Side-chain recognition between a minibinder and an acylphosphatase

The target is an acylphosphatase from Spirochaetota: MLAKSYIVTGRVQGVGFRWFVLGRARSLDITGWVRNLPDGSVEVRAEGSEAALESLESLLEKGPAGSMVRDVQSRPSSASERYHDFDITY

The starting design is an 89-residue minibinder: MSLKEAAAKLLKDDPEAKAAFEEMLRVKAEMRRGSSARSAALRVKELELMQRIVNRFKEKFPDYKINEENVLPDAIDDAMFALVKEAAQ

Folding the sequences together gives this model.
């Protein structure tokens, strides 16, 4: 069980990015959240298996149709196990 | 009017969308408290409620151009958060 945080930059707000991440994270059995940041980026906190997080990272690099992902910055986070699902937050 | 502003207006003014929104809040709260075993049923309910709001949006605001399927649900989530934040004041 690993935990990572991601900052996704580019044209990633107003393009359905959060709903895209929500569906994909849930199908990968990832817990955590996704939110828009005031600077135009999207932040994701994800807890899951190493394989699930690798799949999520590939999906974040692609993004949904209509987006243009410039960069995906990742960093380790501490696993807390207090998340029981994945949701959009603010 | 922006997509988010139109979604907020729908959630406030349309009885069917408002009812779905209120039930969505209950579902989301239950998902945060529940185990992973209950999450699958709650996820299905959440998707059904979101689809209901999306359908009402398209009926009330047919002139909005929505090119990608996730764009409107994102905007509805933004509107929901804004309304919840507003009510907490």
């Amino acid at each position: 069980m690993l935990a990572k945080s991601y900052i996704v930059t580019g044209r990633v707000q107003g393009v359905g990015f959060r709903w895209f991440v929500l569906g994909r994270a849930r199908s990968l059995d990832i817990t955590g959240w996704v939110r828009n940041l005031p600077d135009g980026s999207v932040e994701v906190r994800a807890e899951g298996s190493e394989a699930a997080l690798e799949s999520l990272e590939s999906l974040l690099e692609k993004g949904p149709a209509g987006s243009m992902v410039r960069d995906v910055q990742s960093r380790p986070s501490s696993a807390s196990e207090r998340y029981h699902d994945f949701d959009i937050t603010y | 009017m922006s997509l988010k502003e139109a979604a907020a207006k729908l959630l406030k003014d349309d009885p069917e969308a408002k009812a779905a929104f209120e039930e969505m809040l209950r579902v989301k709260a239950e998902m945060r408290r529940g185990s992973s075993a209950r999450s699958a049923a709650l996820r299905v309910k959440e998707l059904e409620l979101m689809q209901r709001i999306v359908n009402r949006f398209k009926e009330k605001f047919p002139d909005y151009k929505i090119n990608e399927e996730n764009v409107l649900p994102d905007a509805i989530d933004d509107a929901m958060f804004a309304l919840v934040k507003e009510a907490a004041q």

The site takes in the target's G14 to G16 loop, the helix bearing F17 to F20 and R26, a loop from P64 to G66, and the tail from H84 to Y90. The binder's second and third helices set K28, R43 and E46 among the target's charged R26, D85 and D87, and lay L47 and M50 against its W19. The binder's fourth helix runs from the target's V15 past R18 to Y90. All structures and binding effects described here are computed, and however plausible, they remain unmeasured predictions.

Mutant D78Q/F81L has diminished predicted binding relative to the starting design. The binder's D78 originally forms a salt bridge with the target's R18, and its F81 rests against the target's Y90. The mutations remove a charge and an aromatic ring together, and the variant cannot be placed reliably on the target, so neither can be singled out. The starting design stays.

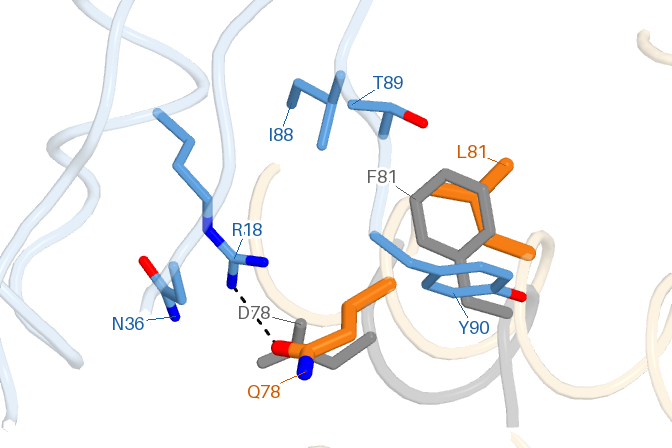
D78Q/F81L near the target's R18, I88 and Y90, with old side chains in gray, new ones in orange and target residues in blue. Only one of the repeated predictions is pictured each time, with dashes for its possible hydrogen bonds; only those that persist from model to model count as bonds in the text.

E68N in the binder greatly strengthens predicted binding. In the loop before the fourth helix, glutamate merely leans on the target's A65, whereas asparagine hydrogen-bonds to the backbone of both V15 and A65. The shorter, neutral amide can donate hydrogen bonds, which probably suits these target loops better. Elsewhere, the backbone of the binder's D78 gains a bond to the target's Y90, while the binder's D74 loses one to the W19 backbone. E68N is carried forward.

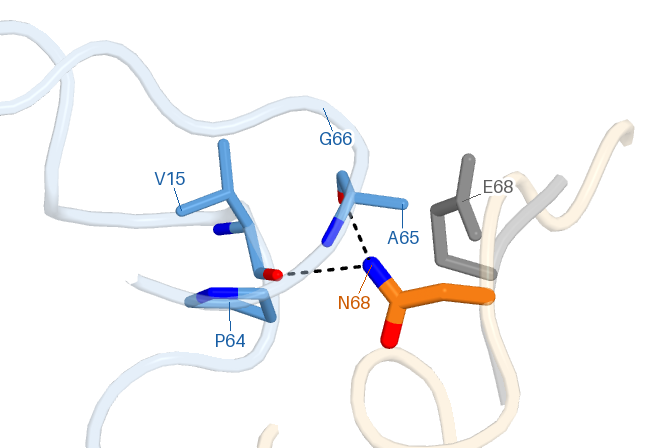
E68N beside the target's V15, P64, A65 and G66.

The F81Q variant's engagement with the target is expected to fade. Glutamine still touches the target's Y90 from the binder's fourth helix, as phenylalanine does. A flexible polar chain probably makes a poorer partner for tyrosine than a flat aromatic ring, and F81 is retained.

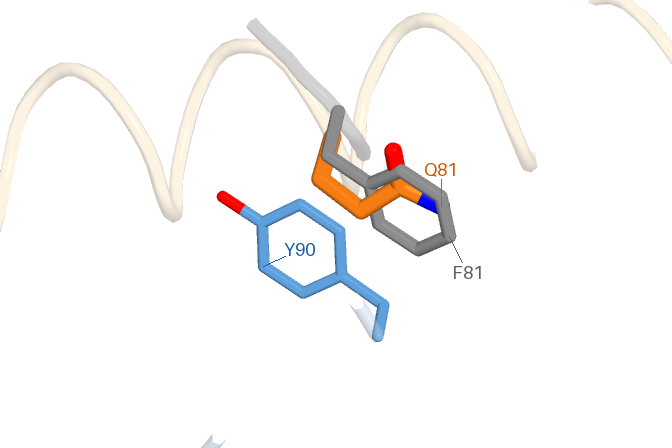
F81Q beside the target's Y90.

For mutant M50F/D78L, predicted binding is greatly diminished. In the best design so far, the binder's M50 lies against the target's W19, and its D78 engages R18 and Y90. The variant has no dependable modelled position. A rigid ring may fit poorly where methionine can bend, or leucine may be unwelcome beside arginine, but the pair cannot be separated and is dropped.

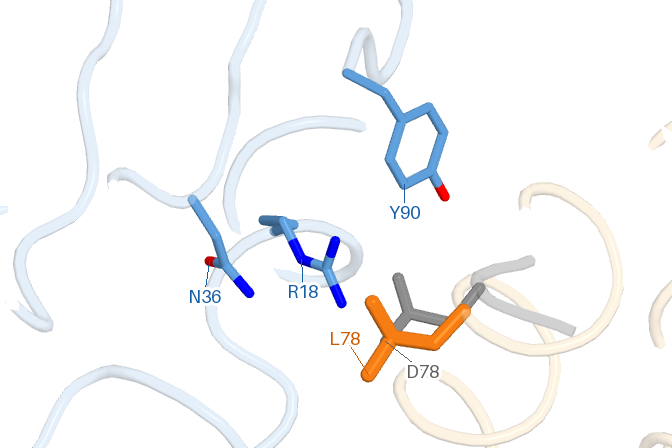
D78L near the target's R18, N36 and Y90, with the variant laid onto the earlier design's pose.

D77S in the binder strengthens predicted binding. The aspartate on the fourth helix touches the target's I88 and hydrogen-bonds to Y90 through both side chain and backbone. Serine keeps only the backbone bond, but other binder residues gain: L47 meets the target's W19, D74 recovers its bond to the W19 backbone, and D78 adds a bond to Y90. A smaller, uncharged residue may let its neighbours settle more closely. D77S joins E68N in the best design so far.

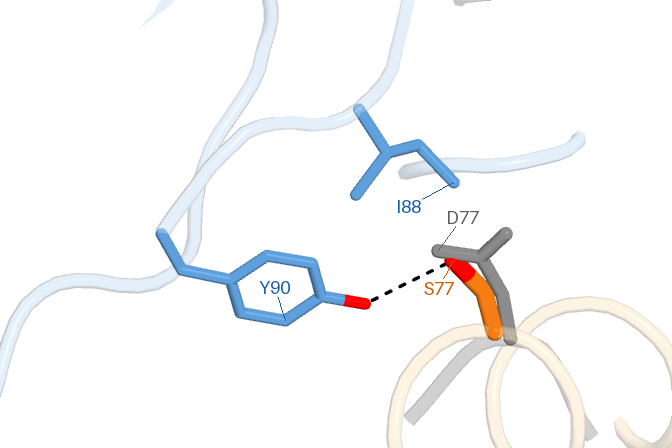
D77S beside the target's I88 and Y90.

The R43K/F81E variant's hold on the target is predicted to loosen. On the binder's third helix, R43 forms a salt bridge with the target's D85 while lying against the like-charged R26. Lysine keeps the R26 contact but loses the bridge. Glutamate at binder position 81 still touches the target's Y90, though without a ring. Either change could be responsible, and neither is kept.

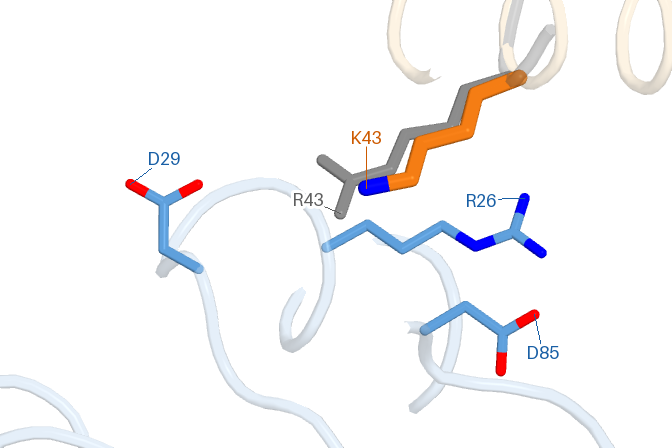
R43K among the target's R26, D29 and D85.

In mutant N70H, predicted binding is roughly preserved. Early in the binder's fourth helix, histidine touches the target's G16, W19 and F20 just as asparagine does, and the binder's D74 comes to rest against W19. Both residues end in a flat polar group, which may explain why they can trade places. With no clear gain, N70 stays.

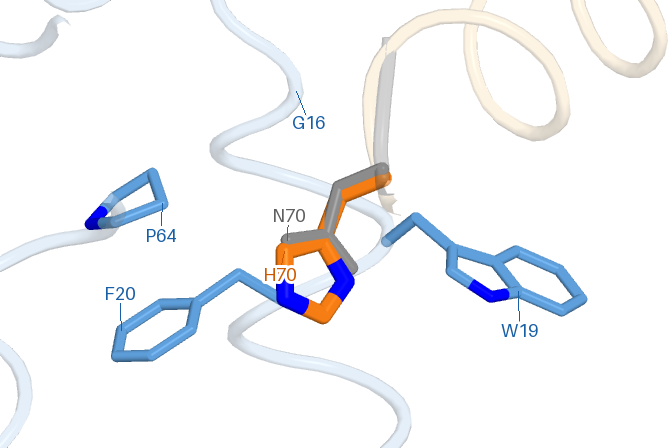
N70H against the target's G16, W19, F20 and P64.

N70L in the binder greatly weakens predicted binding. The variant finds no convincing placement, so what becomes of the asparagine's contacts with the target's G16, W19 and F20 is unknown. Those nonpolar surroundings might seem to invite leucine, and the contacts do not explain the loss. Since histidine is tolerated, flatness or polarity may matter here, and N70 is again retained.

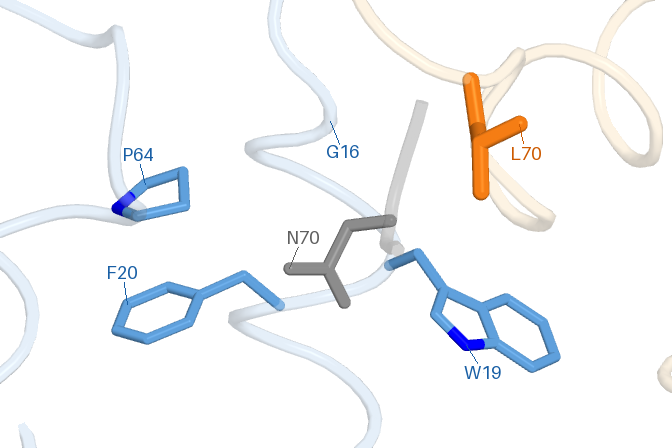
N70L near the target's G16, W19, F20 and P64, with the variant laid onto the earlier design's pose.

The N68V variant's engagement with the target is expected to fade sharply. Valine only grazes the target's V15 and A65, and its side chain cannot replace the asparagine's hydrogen bonds to their backbone. A new contact between the binder's M31 and the target's R26 does not compensate. Together with the original glutamate, this suggests that the position rewards a well-placed hydrogen-bond donor, and N68 stays.

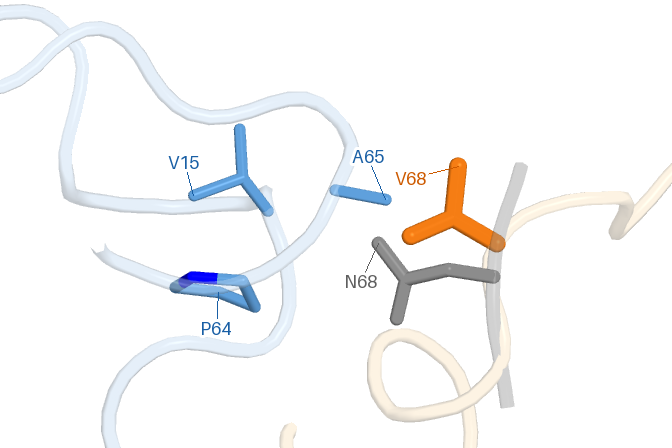
N68V beside the target's V15, P64 and A65.

Mutant D78S/F81E shows greatly diminished binding in the model. Serine reduces the salt bridge with the target's R18 to a hydrogen bond and gives up the bonds to Y90, which the glutamate at binder position 81 still touches. The binder's N68 and D74 lose their bonds to the target's backbone at V15 and W19 respectively, although the D74 backbone gains one to R18. The disturbance appears to spread along the helix, but it cannot be assigned to either mutation. Both are dropped.

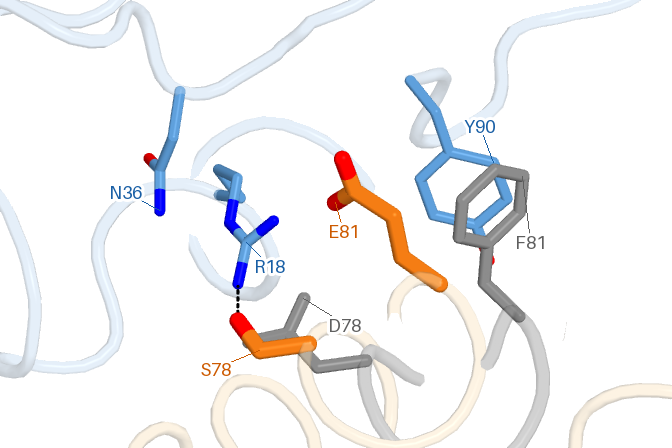
D78S/F81E near the target's R18, N36 and Y90.

D74Q in the binder greatly weakens predicted binding. From the fourth helix, aspartate nestles against the target's G16 and R18, hydrogen-bonds to the backbone of F17, R18 and W19, and forms a salt bridge with R18. Backbone NH groups at the start of a helix make a natural seat for an anion. Glutamine, longer and neutral, probably suits that seat poorly, and the variant has no reliable modelled placement. D74 stays.

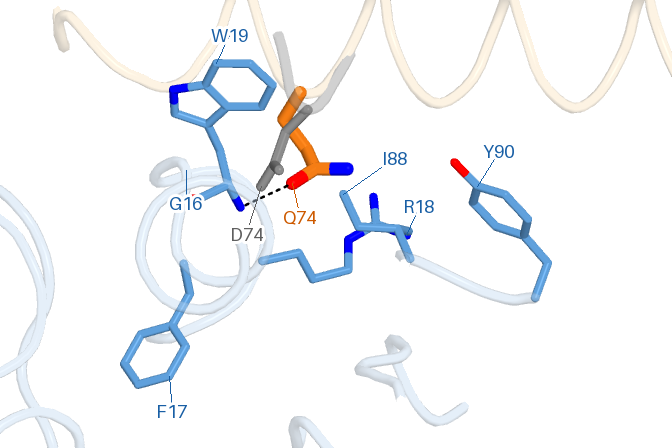
D74Q near the target's G16, F17, R18, W19 and Y90.

The E46Y/F81L variant's grip on the target is predicted to slacken greatly. On the binder's third helix, E46 forms a salt bridge with the target's R26, despite lying near the like-charged D87. Tyrosine cannot supply that charge, and leucine removes the ring facing the target's Y90. The modelled complex is too uncertain to show which matters more, and the pair is set aside.

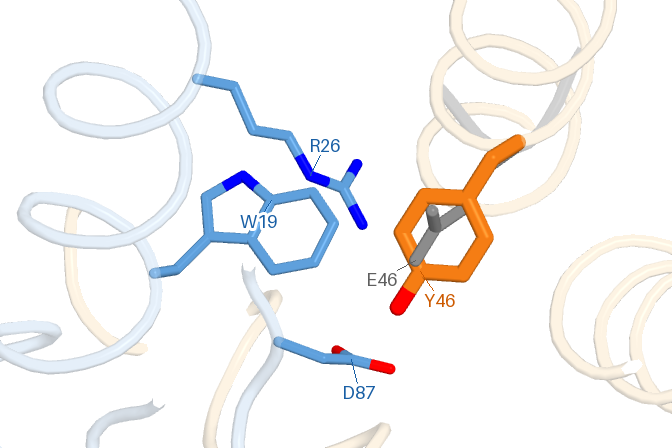
E46Y near the target's W19, R26 and D87, with the variant laid onto the earlier design's pose.

With mutant D74L, predicted binding is greatly diminished. Leucine sits against the target's G16, R18 and W19 but makes none of the aspartate's hydrogen bonds or its salt bridge. The binder's L47 also leaves the target's W19, and the backbones of its S77 and D78 lose their bonds to Y90. Filling the space is apparently not enough: as with glutamine, the likely deficit is the short carboxylate. D74 is retained.

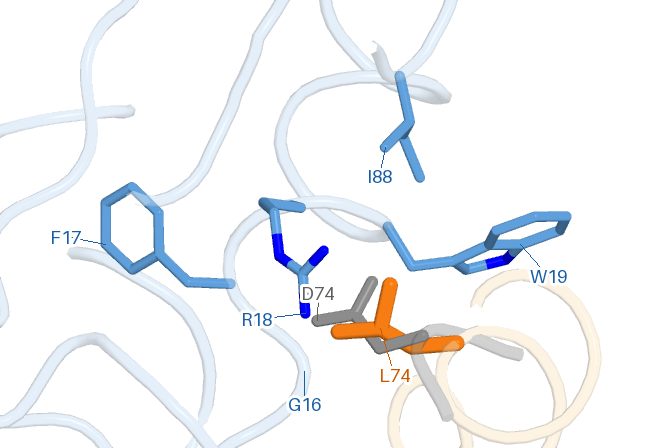
D74L against the target's G16, F17, R18 and W19.

S39R/N67L in the binder strengthens predicted binding. Neither original residue has a lasting contact with the target. Arginine reaches from the third helix to lie along the target's H84 and D85 and hydrogen-bond to the H84 backbone, while leucine, in the loop beside the binder's N68, covers the target's V15 and G66. The gain probably comes from extending the interface at its edges, though each mutation's share is unknown. Both enter the best design so far.

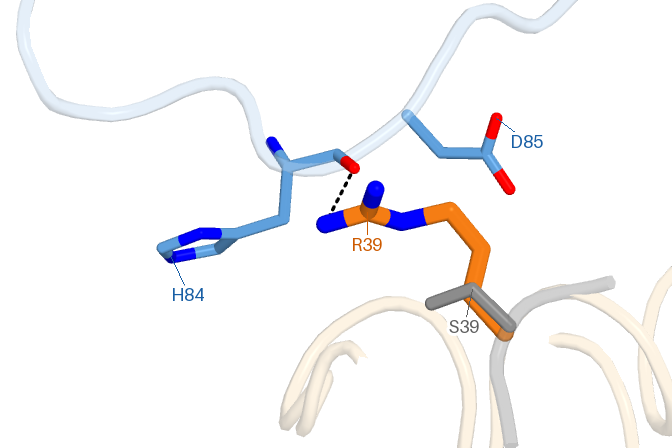
S39R beside the target's H84 and D85.

The D78Y variant's engagement with the target is expected to remain about steady. Tyrosine gives up the salt bridge with the target's R18 and the side-chain hydrogen bond to Y90, but keeps the backbone bond and lays its ring against Y90. The binder's S77 gains a bond to Y90, while its D74 loses one to the F17 backbone. Aromatic contact may offset the lost polar ones, so charge seems dispensable here. D78 nevertheless stays.

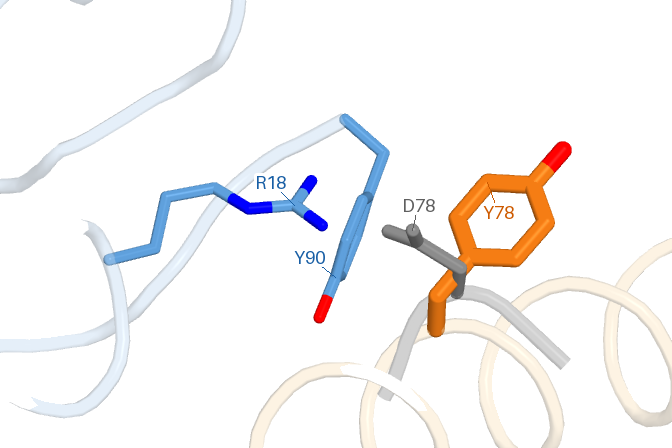
D78Y near the target's R18 and Y90.

Mutant R43K/S77A has greatly diminished predicted binding. The mutations replace the arginine that bridges to the target's D85 and remove the hydroxyl of the serine near Y90. That serine bonds through its backbone, as alanine also could, so the old contacts explain little at position 77. With no trustworthy placement for the variant, the cause stays unresolved, and neither mutation is kept.

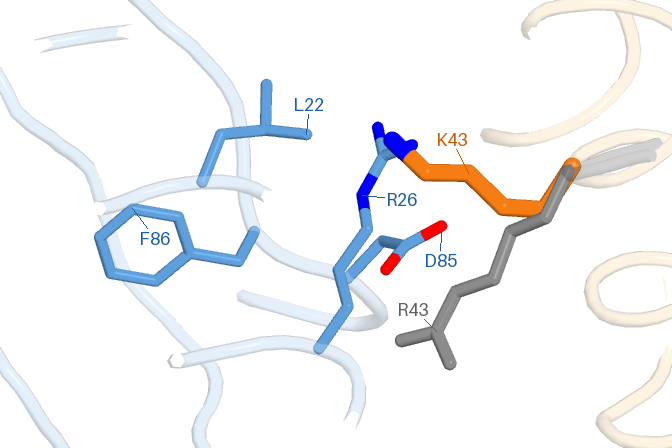
R43K near the target's L22, R26, D85 and F86, with the variant laid onto the earlier design's pose.

F81Y in the binder leaves predicted binding essentially as it is. Tyrosine rests against the target's Y90 just as phenylalanine does. Set beside the loss with glutamine, this suggests that the ring is what counts and that an added hydroxyl makes little difference. F81 stays.

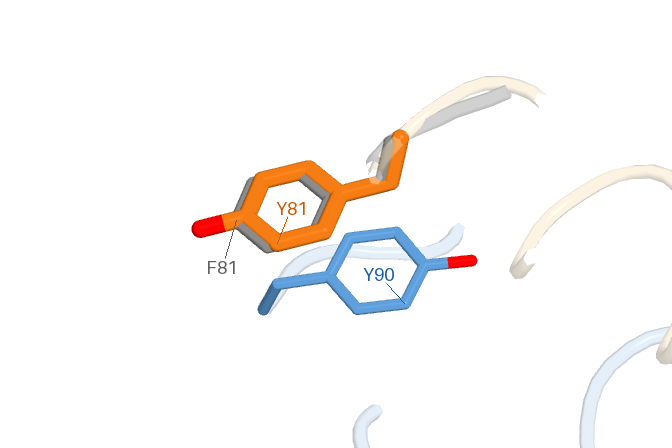
F81Y beside the target's Y90.

The best design overall carries S39R/N67L/E68N/D77S, has a confidently modelled interface, and is predicted to bind far better than the starting design: MSLKEAAAKLLKDDPEAKAAFEEMLRVKAEMRRGSSARRAALRVKELELMQRIVNRFKEKFPDYKILNENVLPDAISDAMFALVKEAAQ

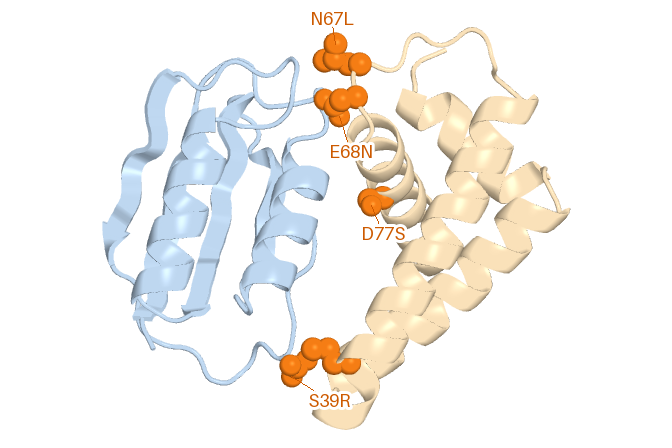
The whole final complex, with the target in pale blue, the binder in pale orange and the side chains that differ from the start as orange spheres.

For this target, the predictions favor a binder that satisfies exposed backbone. They call for aspartate at binder position 74, facing the target's F17 to W19, and asparagine at 68, facing V15 and A65. They disfavor glutamine or leucine at the former and glutamate or valine at the latter. Binder position 70 accepts asparagine or histidine but not leucine, so a nonpolar neighbourhood does not by itself justify a nonpolar side chain.

Around the target's Y90, the predictions favor serine over aspartate at binder position 77, aspartate or tyrosine at 78, and an aromatic ring rather than glutamine at 81. At the edges, they favor arginine at 39 and leucine at 67 as a pair. The binder's K28, R43 and E46 provide salt bridges, and its L47 and M50 cover the target's W19. These are reasonable to keep, although none is tested alone and every paired variant that alters R43, E46 or M50 is predicted to bind less well.